Shaping an antibody Fv against a DUF4440 domain-containing protein

The surface covered by this antibody Fv had two parts: a helical stretch, where leucines lay among polar side chains, and neighbouring strands bearing both positive and negative charges. It belonged to a DUF4440 domain-containing protein from Acidobacteriaceae. Every structure and every verdict on binding here was computed, and none was measured.

Target sequence: MTAKTVLQTHHLVFYQALLDQDWSSLAELYADDYSLVRSNGSALSKEEVLTDLQSGDLVFRSIKLTNVLVRLIGSVALLTGDSQTIAERGGVEFVSHFRLVAVYVEDEGRIRLLHFQSTDIPAAHNAWLG

Starting Fv: VH: EVQLQQSGPELVQPGASVKISCKTSGYKFTVNEIHWVKQSHGKSLEWIGGIFAGSGITSYKQSFKDKATLTVDKSSSTAYMELNSLTSEDSAVYYCATQRFKYWGQGTLVTVSA VL: DILLTQSPAILSVSPGERVSFSCRASQSVDDDLHWFQQRINGSPRLLIEYVFFLHSGIPSRFSGSGSGTDFTLTINSVESEDIADYYCQQDSSDPYTFGSGTKLEIK

Predicted starting complex, target first:
Amino acid sequence: MTAKTVLQTHHLVFYQALLDQDWSSLAELYADDYSLVRSNGSALSKEEVLTDLQSGDLVFRSIKLTNVLVRLIGSVALLTGDSQTIAERGGVEFVSHFRLVAVYVEDEGRIRLLHFQSTDIPAAHNAWLG
Amino acid sequence: EVQLQQSGPELVQPGASVKISCKTSGYKFTVNEIHWVKQSHGKSLEWIGGIFAGSGITSYKQSFKDKATLTVDKSSSTAYMELNSLTSEDSAVYYCATQRFKYWGQGTLVTVSA
Amino acid sequence: DILLTQSPAILSVSPGERVSFSCRASQSVDDDLHWFQQRINGSPRLLIEYVFFLHSGIPSRFSGSGSGTDFTLTINSVESEDIADYYCQQDSSDPYTFGSGTKLEIK
Repeated sequence: MTAKTVLQTHHLVFYQALLDQDWSSLAELYADDYSLVRSNGSALSKEEVLTDLQSGDLVFRSIKLTNVLVRLIGSVALLTGDSQTIAERGGVEFVSHFRLVAVYVEDEGRIRLLHFQSTDIPAAHNAWLG
Repeated sequence: EVQLQQSGPELVQPGASVKISCKTSGYKFTVNEIHWVKQSHGKSLEWIGGIFAGSGITSYKQSFKDKATLTVDKSSSTAYMELNSLTSEDSAVYYCATQRFKYWGQGTLVTVSA
Repeated sequence: DILLTQSPAILSVSPGERVSFSCRASQSVDDDLHWFQQRINGSPRLLIEYVFFLHSGIPSRFSGSGSGTDFTLTINSVESEDIADYYCQQDSSDPYTFGSGTKLEIK
């Protein structure tokens, strides 16, 4: 597992699956104990996230990643960066701007997403209010 | 398997309008964007705008906001671009493409006669 | 708008030679830089996504490198079927833009 293969997985497997609604690829990417922590503090298991996505209520239109950094620590990779996401929930568009961490692990030669967490960026939040 | 089939060439007079179709197959139309790209003879590719097929929400390059109108017909999985008030500067090949330009139509030649 | 400048405008090489295409962005595009091939009378074809990663079905003789504002597409050993125009493209910011293009000719 290298910084390039983590970046490749993040763009071409993770984001790709979200954008294409490829839930089987996403389920394969997620570790069995995958967890998501949203910027509002709610925590979701792999099953809860997949159920939400499979409902079709949340639809991603655009996911942009900037200021990306990958740190390799043994069999673990920490991917951090800033994201602007354009999505629809229940047909209503929203824009999110947040810092993120994605934790990737290598298990039996496969890269798995173990944890994803986001924190709202106050400057973008203030800009949207202003 | 993903296919984008565009309507045939158009020869039009200045001041007219043209509507180009882009029929898609082999993917989930309503959860994807269709983008439109202009290529004038001997020139590079220029992004015109995009439309999210599910909601009909559009984005346009500023220079095309008053020139192009993007629409979709979900029942036929077809995207459309209408170009209005045509001039010789609008003579070009126009492409439709999927999200992130992964798949492209064959192109539609629009010729605006002098 | 982010300007993508490709150089040279024309590359003329013999079969089997290594060739490189340059793309320079007017500002950083992070890793949102992609490469396309367009054969005469054909549609653009995605070659490389996110600077480095070959699109499905693209021969391994193609590779990409670079970061920030300077990017390179390389064909390790040119084949006659590679006669085409080559474009870089960014989707880091709106509007999306394509490079000026480089034409590859075979001697």

Residues are numbered sequentially along each chain, not by an antibody scheme. At the start, light-chain CDR-L2 lay against the target's helical surface from Lys4 to Leu12. The heavy chain gathered around target Arg61 on a strand, which formed a salt bridge with heavy-chain Glu33. Each mutant was made from and compared with the template, meaning the best design so far.

The first mutant combined heavy-chain S55N with light-chain Y50N. The serine had hydrogen-bonded to target Glu88, and the tyrosine had rested against target His11 and Leu12. Predicted affinity fell sharply. The Fv could not be placed reliably on the target. Asparagine may have been too small and polar to replace the ring, but either edit could have been responsible.

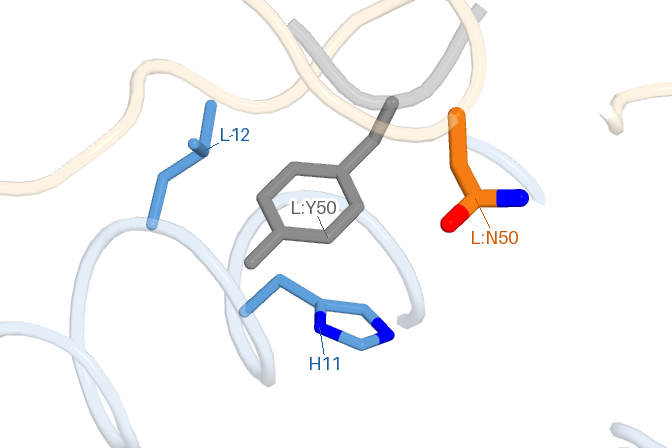
Light-chain Y50N beside target His11 and Leu12, with the old side chain in gray, the new one in orange and target residues in blue. In every panel, a dashed line is a polar contact in that particular model; some don't hold up in repeat predictions, and the text doesn't count them.

Heavy-chain I57T was paired with light-chain D31L. The isoleucine had touched target Arg61 and Glu93, while the aspartate had lain against target His11 and hydrogen-bonded to it. This mutant ranked higher and became the template. The threonine kept only the Arg61 contact, the leucine met target Leu7, and a salt bridge between light-chain Asp94 and target Lys64 disappeared. Burying one leucine against another plausibly outweighed the lost polar contacts, although the edits were not tested separately.

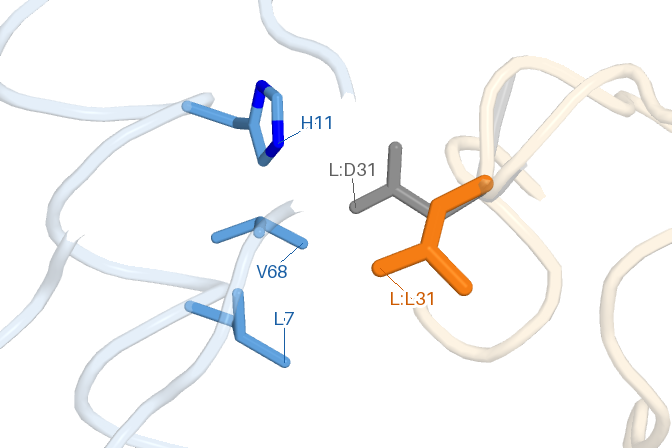
Light-chain D31L with target Leu7, His11 and Val68.

Light-chain E49Q/Y50L changed a framework glutamate that grazed target Leu12, along with the tyrosine on target His11 and Leu12. The predicted effect was strongly negative. The glutamine remained just as marginal, and the leucine reached His11 but not Leu12. This suggested that the broad ring covered a stretch of helix that a shorter, branched side chain could not.

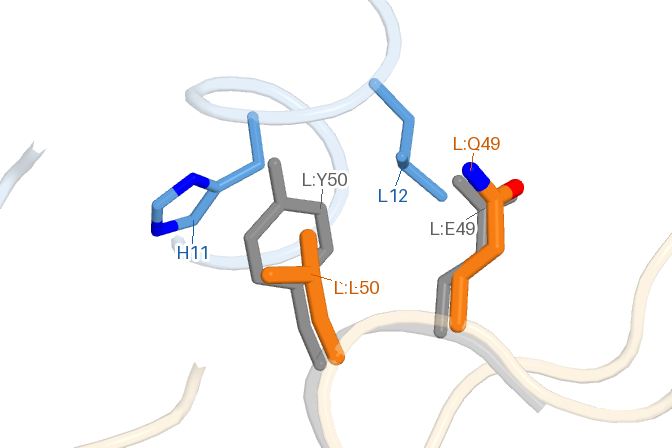
Light-chain E49Q/Y50L with target His11 and Leu12.

Heavy-chain V31L enlarged a CDR-H1 valine that sat against target Asp20 and Gln21. The mutant was expected to be a much weaker binder. Leucine kept the Gln21 contact and lost Asp20. Since both side chains are hydrophobic, shape was the likely cause: valine branches close to the backbone, whereas leucine carries its bulk farther out.

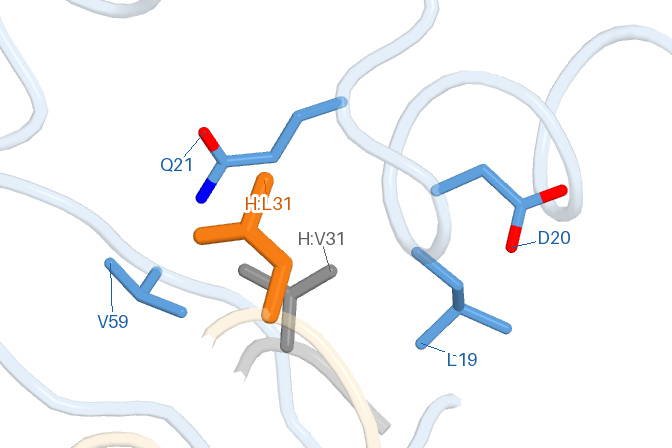
Heavy-chain V31L among target Leu19, Asp20, Gln21 and Val59.

Next came heavy-chain T57E with light-chain L31A, replacing the threonine on target Arg61 and the leucine on target Leu7. The pair ranked far lower, and no dependable binding arrangement emerged. Alanine probably gave up hydrophobic contact. Glutamate might seem a natural partner for Arg61, but target Glu88 and Glu93 lay nearby and could have repelled it.

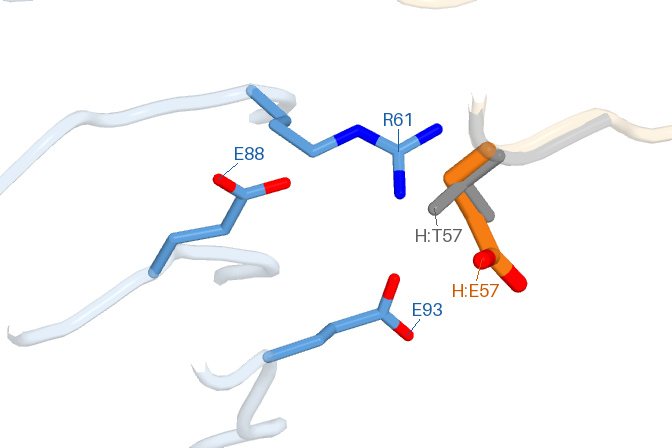
Heavy-chain T57E with target Arg61, Glu88 and Glu93.

Heavy-chain V31A/T57I shortened the valine on target Asp20 and Gln21 and returned the threonine on target Arg61 to isoleucine. Predicted affinity fell. Isoleucine regained its contact with target Glu93, while alanine touched only Gln21. Both a larger and a smaller replacement for the valine had now lost Asp20, consistent with a close fit, though the reversion may also have contributed.

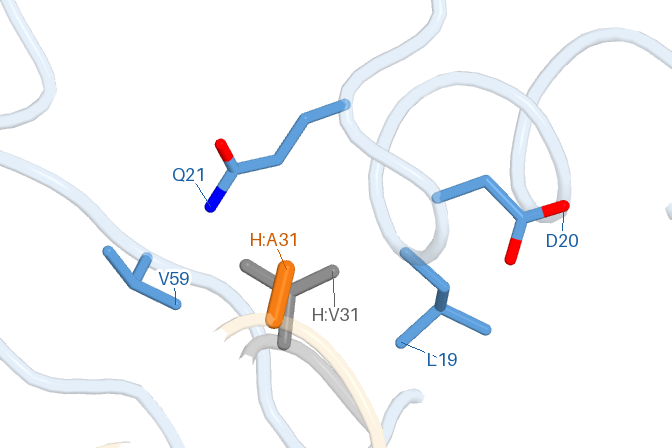
Heavy-chain V31A among target Leu19, Asp20, Gln21 and Val59.

Light-chain F53W altered a CDR-L2 phenylalanine nestled among target Lys4, Leu7, Gln8 and Leu12. It ranked below the template. Tryptophan kept Leu7, Gln8 and Leu12 but exchanged Lys4 for target His11. The larger ring apparently sat differently on the helix, so additional aromatic surface did not amount to a better fit.

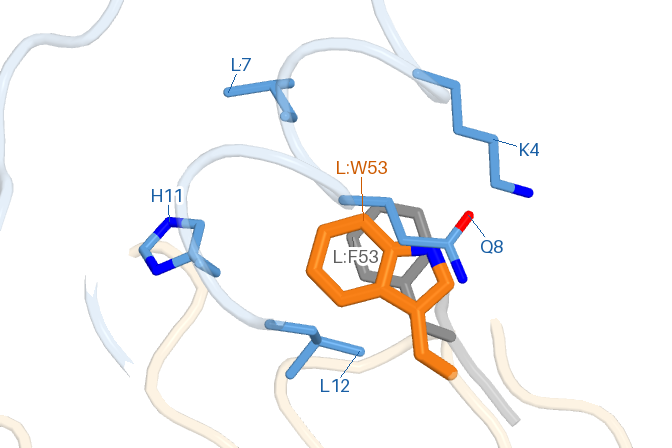
Light-chain F53W against target Lys4, Leu7, Gln8, His11 and Leu12.

Heavy-chain S55N appeared again, now with light-chain Y50W, replacing the serine bonded to target Glu88 and the tyrosine on target His11 and Leu12. A much weaker binder was predicted. Its position on the target was too uncertain for contacts to be read. Tryptophan may have been too bulky, but the shared S55N edit could also have explained both this result and the first.

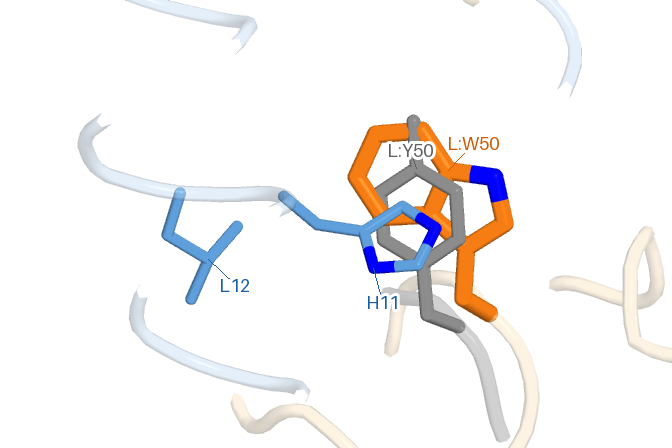
Light-chain Y50W with target His11 and Leu12.

Heavy-chain S59N changed a CDR-H2 serine that had no lasting contact with the target. Predicted affinity was essentially unchanged, and the template was retained. Asparagine found no regular partner either, so this mild polar exchange presumably had little to act on.

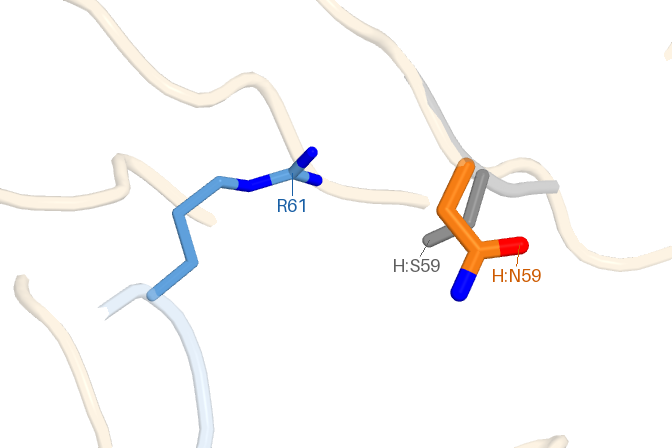
Heavy-chain S59N shown with target Arg61.

Heavy-chain F52L and light-chain Y50H altered an aromatic residue on each chain. The phenylalanine had leaned on target Val59 and Arg61, and the tyrosine on target His11 and Leu12. Together they had a large negative predicted effect, and the model of the complex was unreliable. Leucine lacks the flat face that can lie along an arginine, and histidine is smaller and more polar than tyrosine, so packing may have suffered at either site.

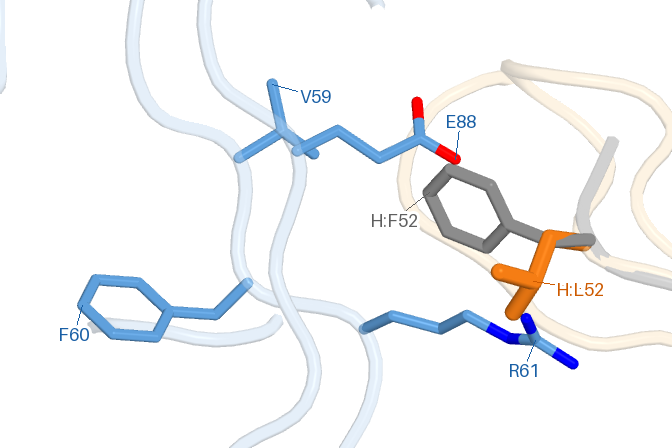
Heavy-chain F52L, laid onto the template's pose, with target Val59, Phe60, Arg61 and Glu88.

Light-chain F52L/F53E replaced adjacent phenylalanines, the first touching target Lys4 and the second target Lys4, Leu7, Gln8 and Leu12. Predicted affinity dropped steeply, with no well-defined pose. Although glutamate could in principle pair with the lysine, it would also have put a charge beside the target's leucines, where shedding its water was probably costly.

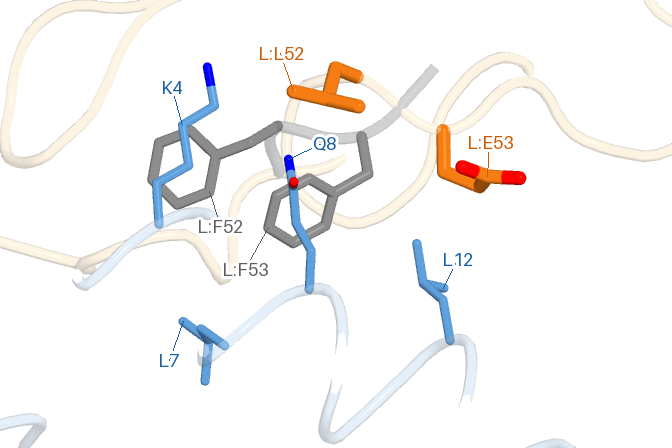
Light-chain F52L/F53E with target Lys4, Leu7, Gln8 and Leu12.

In light-chain F53L/Y96K, the same phenylalanine on the helix was changed along with a CDR-L3 tyrosine that only brushed target Lys64. The mutant ranked lower. Leucine held target Gln8 and Leu12 but not Lys4 or Leu7, and the new lysine had no steady partner. Elsewhere, light-chain Phe52 picked up target Leu7, light-chain Asp30 bonded to the backbone of target Asn67, and light-chain Tyr50 lost target Leu12. Leucine seemed a partial substitute for the ring, though placing a positive charge near Lys64 may also have hurt.

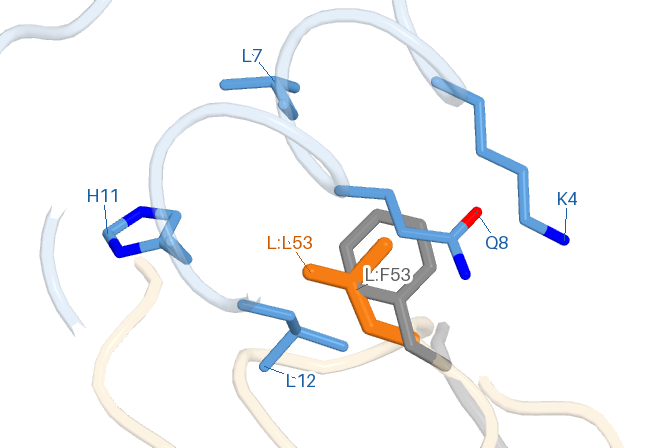
Light-chain F53L with target Lys4, Leu7, Gln8, His11 and Leu12.

Heavy-chain K102P came with light-chain F53G. The lysine had made glancing contact with target Gln16, and the phenylalanine had covered the patch around target Leu7 and Leu12. This combination ranked far below the template and could not be positioned with confidence. Glycine removed the packing side chain entirely, and proline restricts the backbone, so lost contact and a distorted CDR-H3 were both plausible causes.

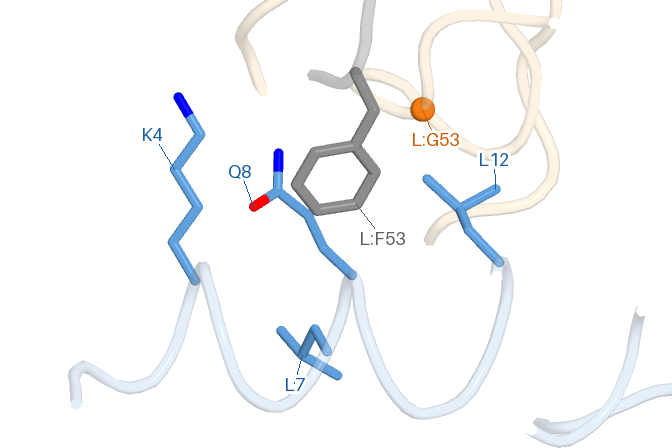
Light-chain F53G with target Lys4, Leu7, Gln8 and Leu12.

Heavy-chain R100Q with light-chain F53S exchanged an arginine hydrogen-bonded to target Gln16 and, again, the ring on the helical patch. The expected result was a far weaker binder. The prediction did not settle on a trustworthy complex. Serine was probably too small and polar to cover the target's leucines, and any cost of removing the arginine could not be separated from that.

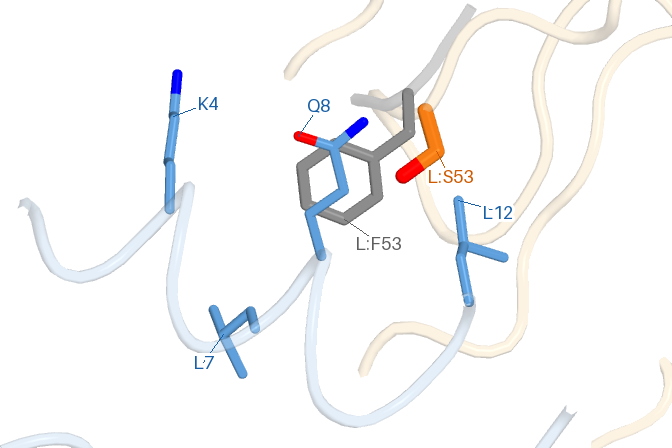
Light-chain F53S, laid onto the template's pose, with target Lys4, Leu7, Gln8 and Leu12.

Heavy-chain Q99R replaced a CDR-H3 glutamine that hydrogen-bonded to the backbone of target Arg61. Predicted affinity rose, and the edit was carried forward. Arginine lay against target Leu19 and formed a salt bridge with target Asp20. The gain belonged to this edit alone, and it probably reflected the two sides of arginine: a long stem able to pack against hydrophobic groups, and a charged tip able to reach polar ones.

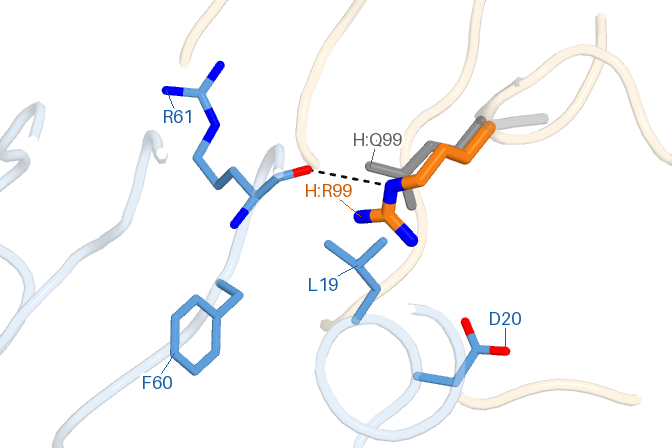
Heavy-chain Q99R with target Leu19, Asp20, Phe60 and Arg61.

Heavy-chain K102R was then combined with light-chain S92L. In the new template, the lysine hydrogen-bonded to target Gln16, and the serine used its backbone to bond to target Lys64. The predicted effect was positive, so both edits entered the template. Arginine kept the Gln16 bond, and leucine settled against target Thr66. Light-chain Asp30 gained a hydrogen bond to the backbone of target Asn67, while heavy-chain Arg99 lost its salt bridge with target Asp20. Added packing on the strand may have helped, but neither edit could be credited alone.

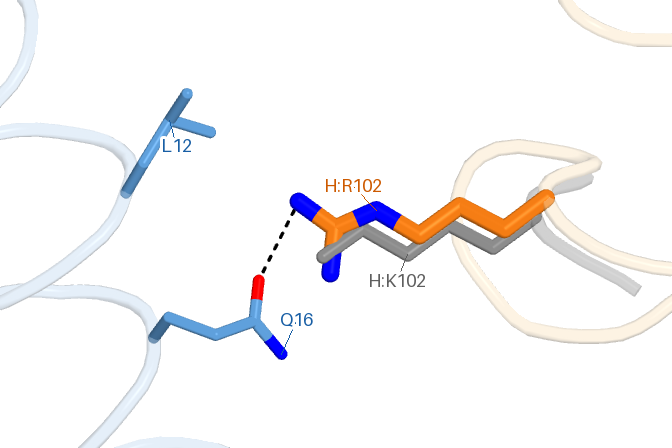
Heavy-chain K102R with target Leu12 and Gln16.

Heavy-chain N32Q and light-chain D30E each lengthened a side chain by one carbon. The asparagine had no persistent target contact, whereas the aspartate touched target Thr66 and bonded to the backbone of target Asn67. The mutant ranked about level with the template and was not adopted. Glutamine stayed clear of the target and glutamate reproduced the aspartate's contacts, although light-chain Leu92 lost Thr66. Preserving the functional groups probably explained the small effect.

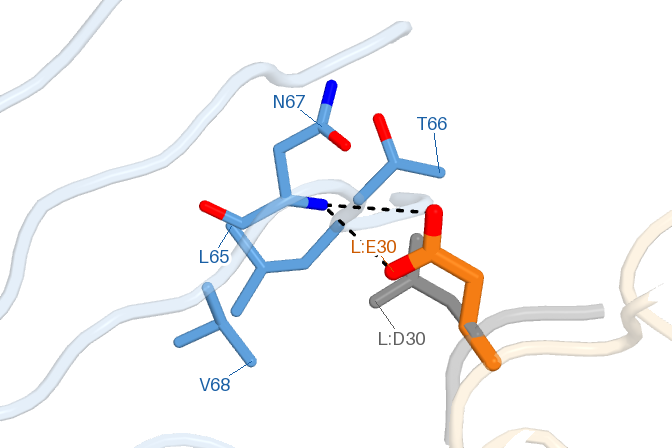
Light-chain D30E with target Leu65, Thr66, Asn67 and Val68.

The best design overall therefore carried heavy-chain I57T/Q99R/K102R and light-chain D31L/S92L. It was expected to be a much stronger binder than the starting Fv, and its interface was modelled with confidence.

Its sequence: VH: EVQLQQSGPELVQPGASVKISCKTSGYKFTVNEIHWVKQSHGKSLEWIGGIFAGSGTTSYKQSFKDKATLTVDKSSSTAYMELNSLTSEDSAVYYCATRRFRYWGQGTLVTVSA VL: DILLTQSPAILSVSPGERVSFSCRASQSVDLDLHWFQQRINGSPRLLIEYVFFLHSGIPSRFSGSGSGTDFTLTINSVESEDIADYYCQQDLSDPYTFGSGTKLEIK

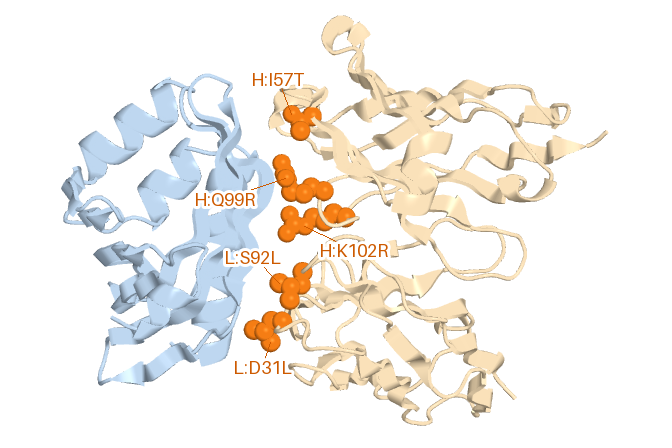
The whole final complex, with the target in pale blue, the Fv in pale orange and side chains that differ from the start as orange spheres.

On the target's helical surface, the predictions favored hydrophobic cover of a particular shape: light-chain Tyr50 on target His11 and Leu12, light-chain Phe53 across target Lys4, Leu7, Gln8 and Leu12, light-chain Phe52 on target Lys4, and light-chain Leu31 on target Leu7. Farther along, they favored compact heavy-chain Val31 against target Asp20 and Gln21, and long heavy-chain Arg99, which in the best design touched target Leu19 and bonded to the backbone of target Arg61. Heavy-chain Arg100 and Arg102 supplied hydrogen bonds to target Gln16, as heavy-chain Tyr27 and Lys28 did to target Asp20 and Gln21, respectively.

On the strands, the favored design mixed packing with polar pairing. Target Arg61 was met by acidic Glu33, aromatic Phe52 and small Thr57 of the heavy chain, with heavy-chain Ser55 bonded to target Glu88. Light-chain Asp91 paired with target Lys64, while light-chain Asp30 and Leu92 covered target Thr66.

The predictions argued against resizing heavy-chain Val31 or enlarging light-chain Phe53, each shown by a single edit. With less certainty, because the edits came in pairs, they also disfavored replacing light-chain Tyr50, putting a small or charged residue at light-chain position 53, and adding an acid at heavy-chain position 57. Overall, they favored keeping the existing aromatic rings and adding contact around them.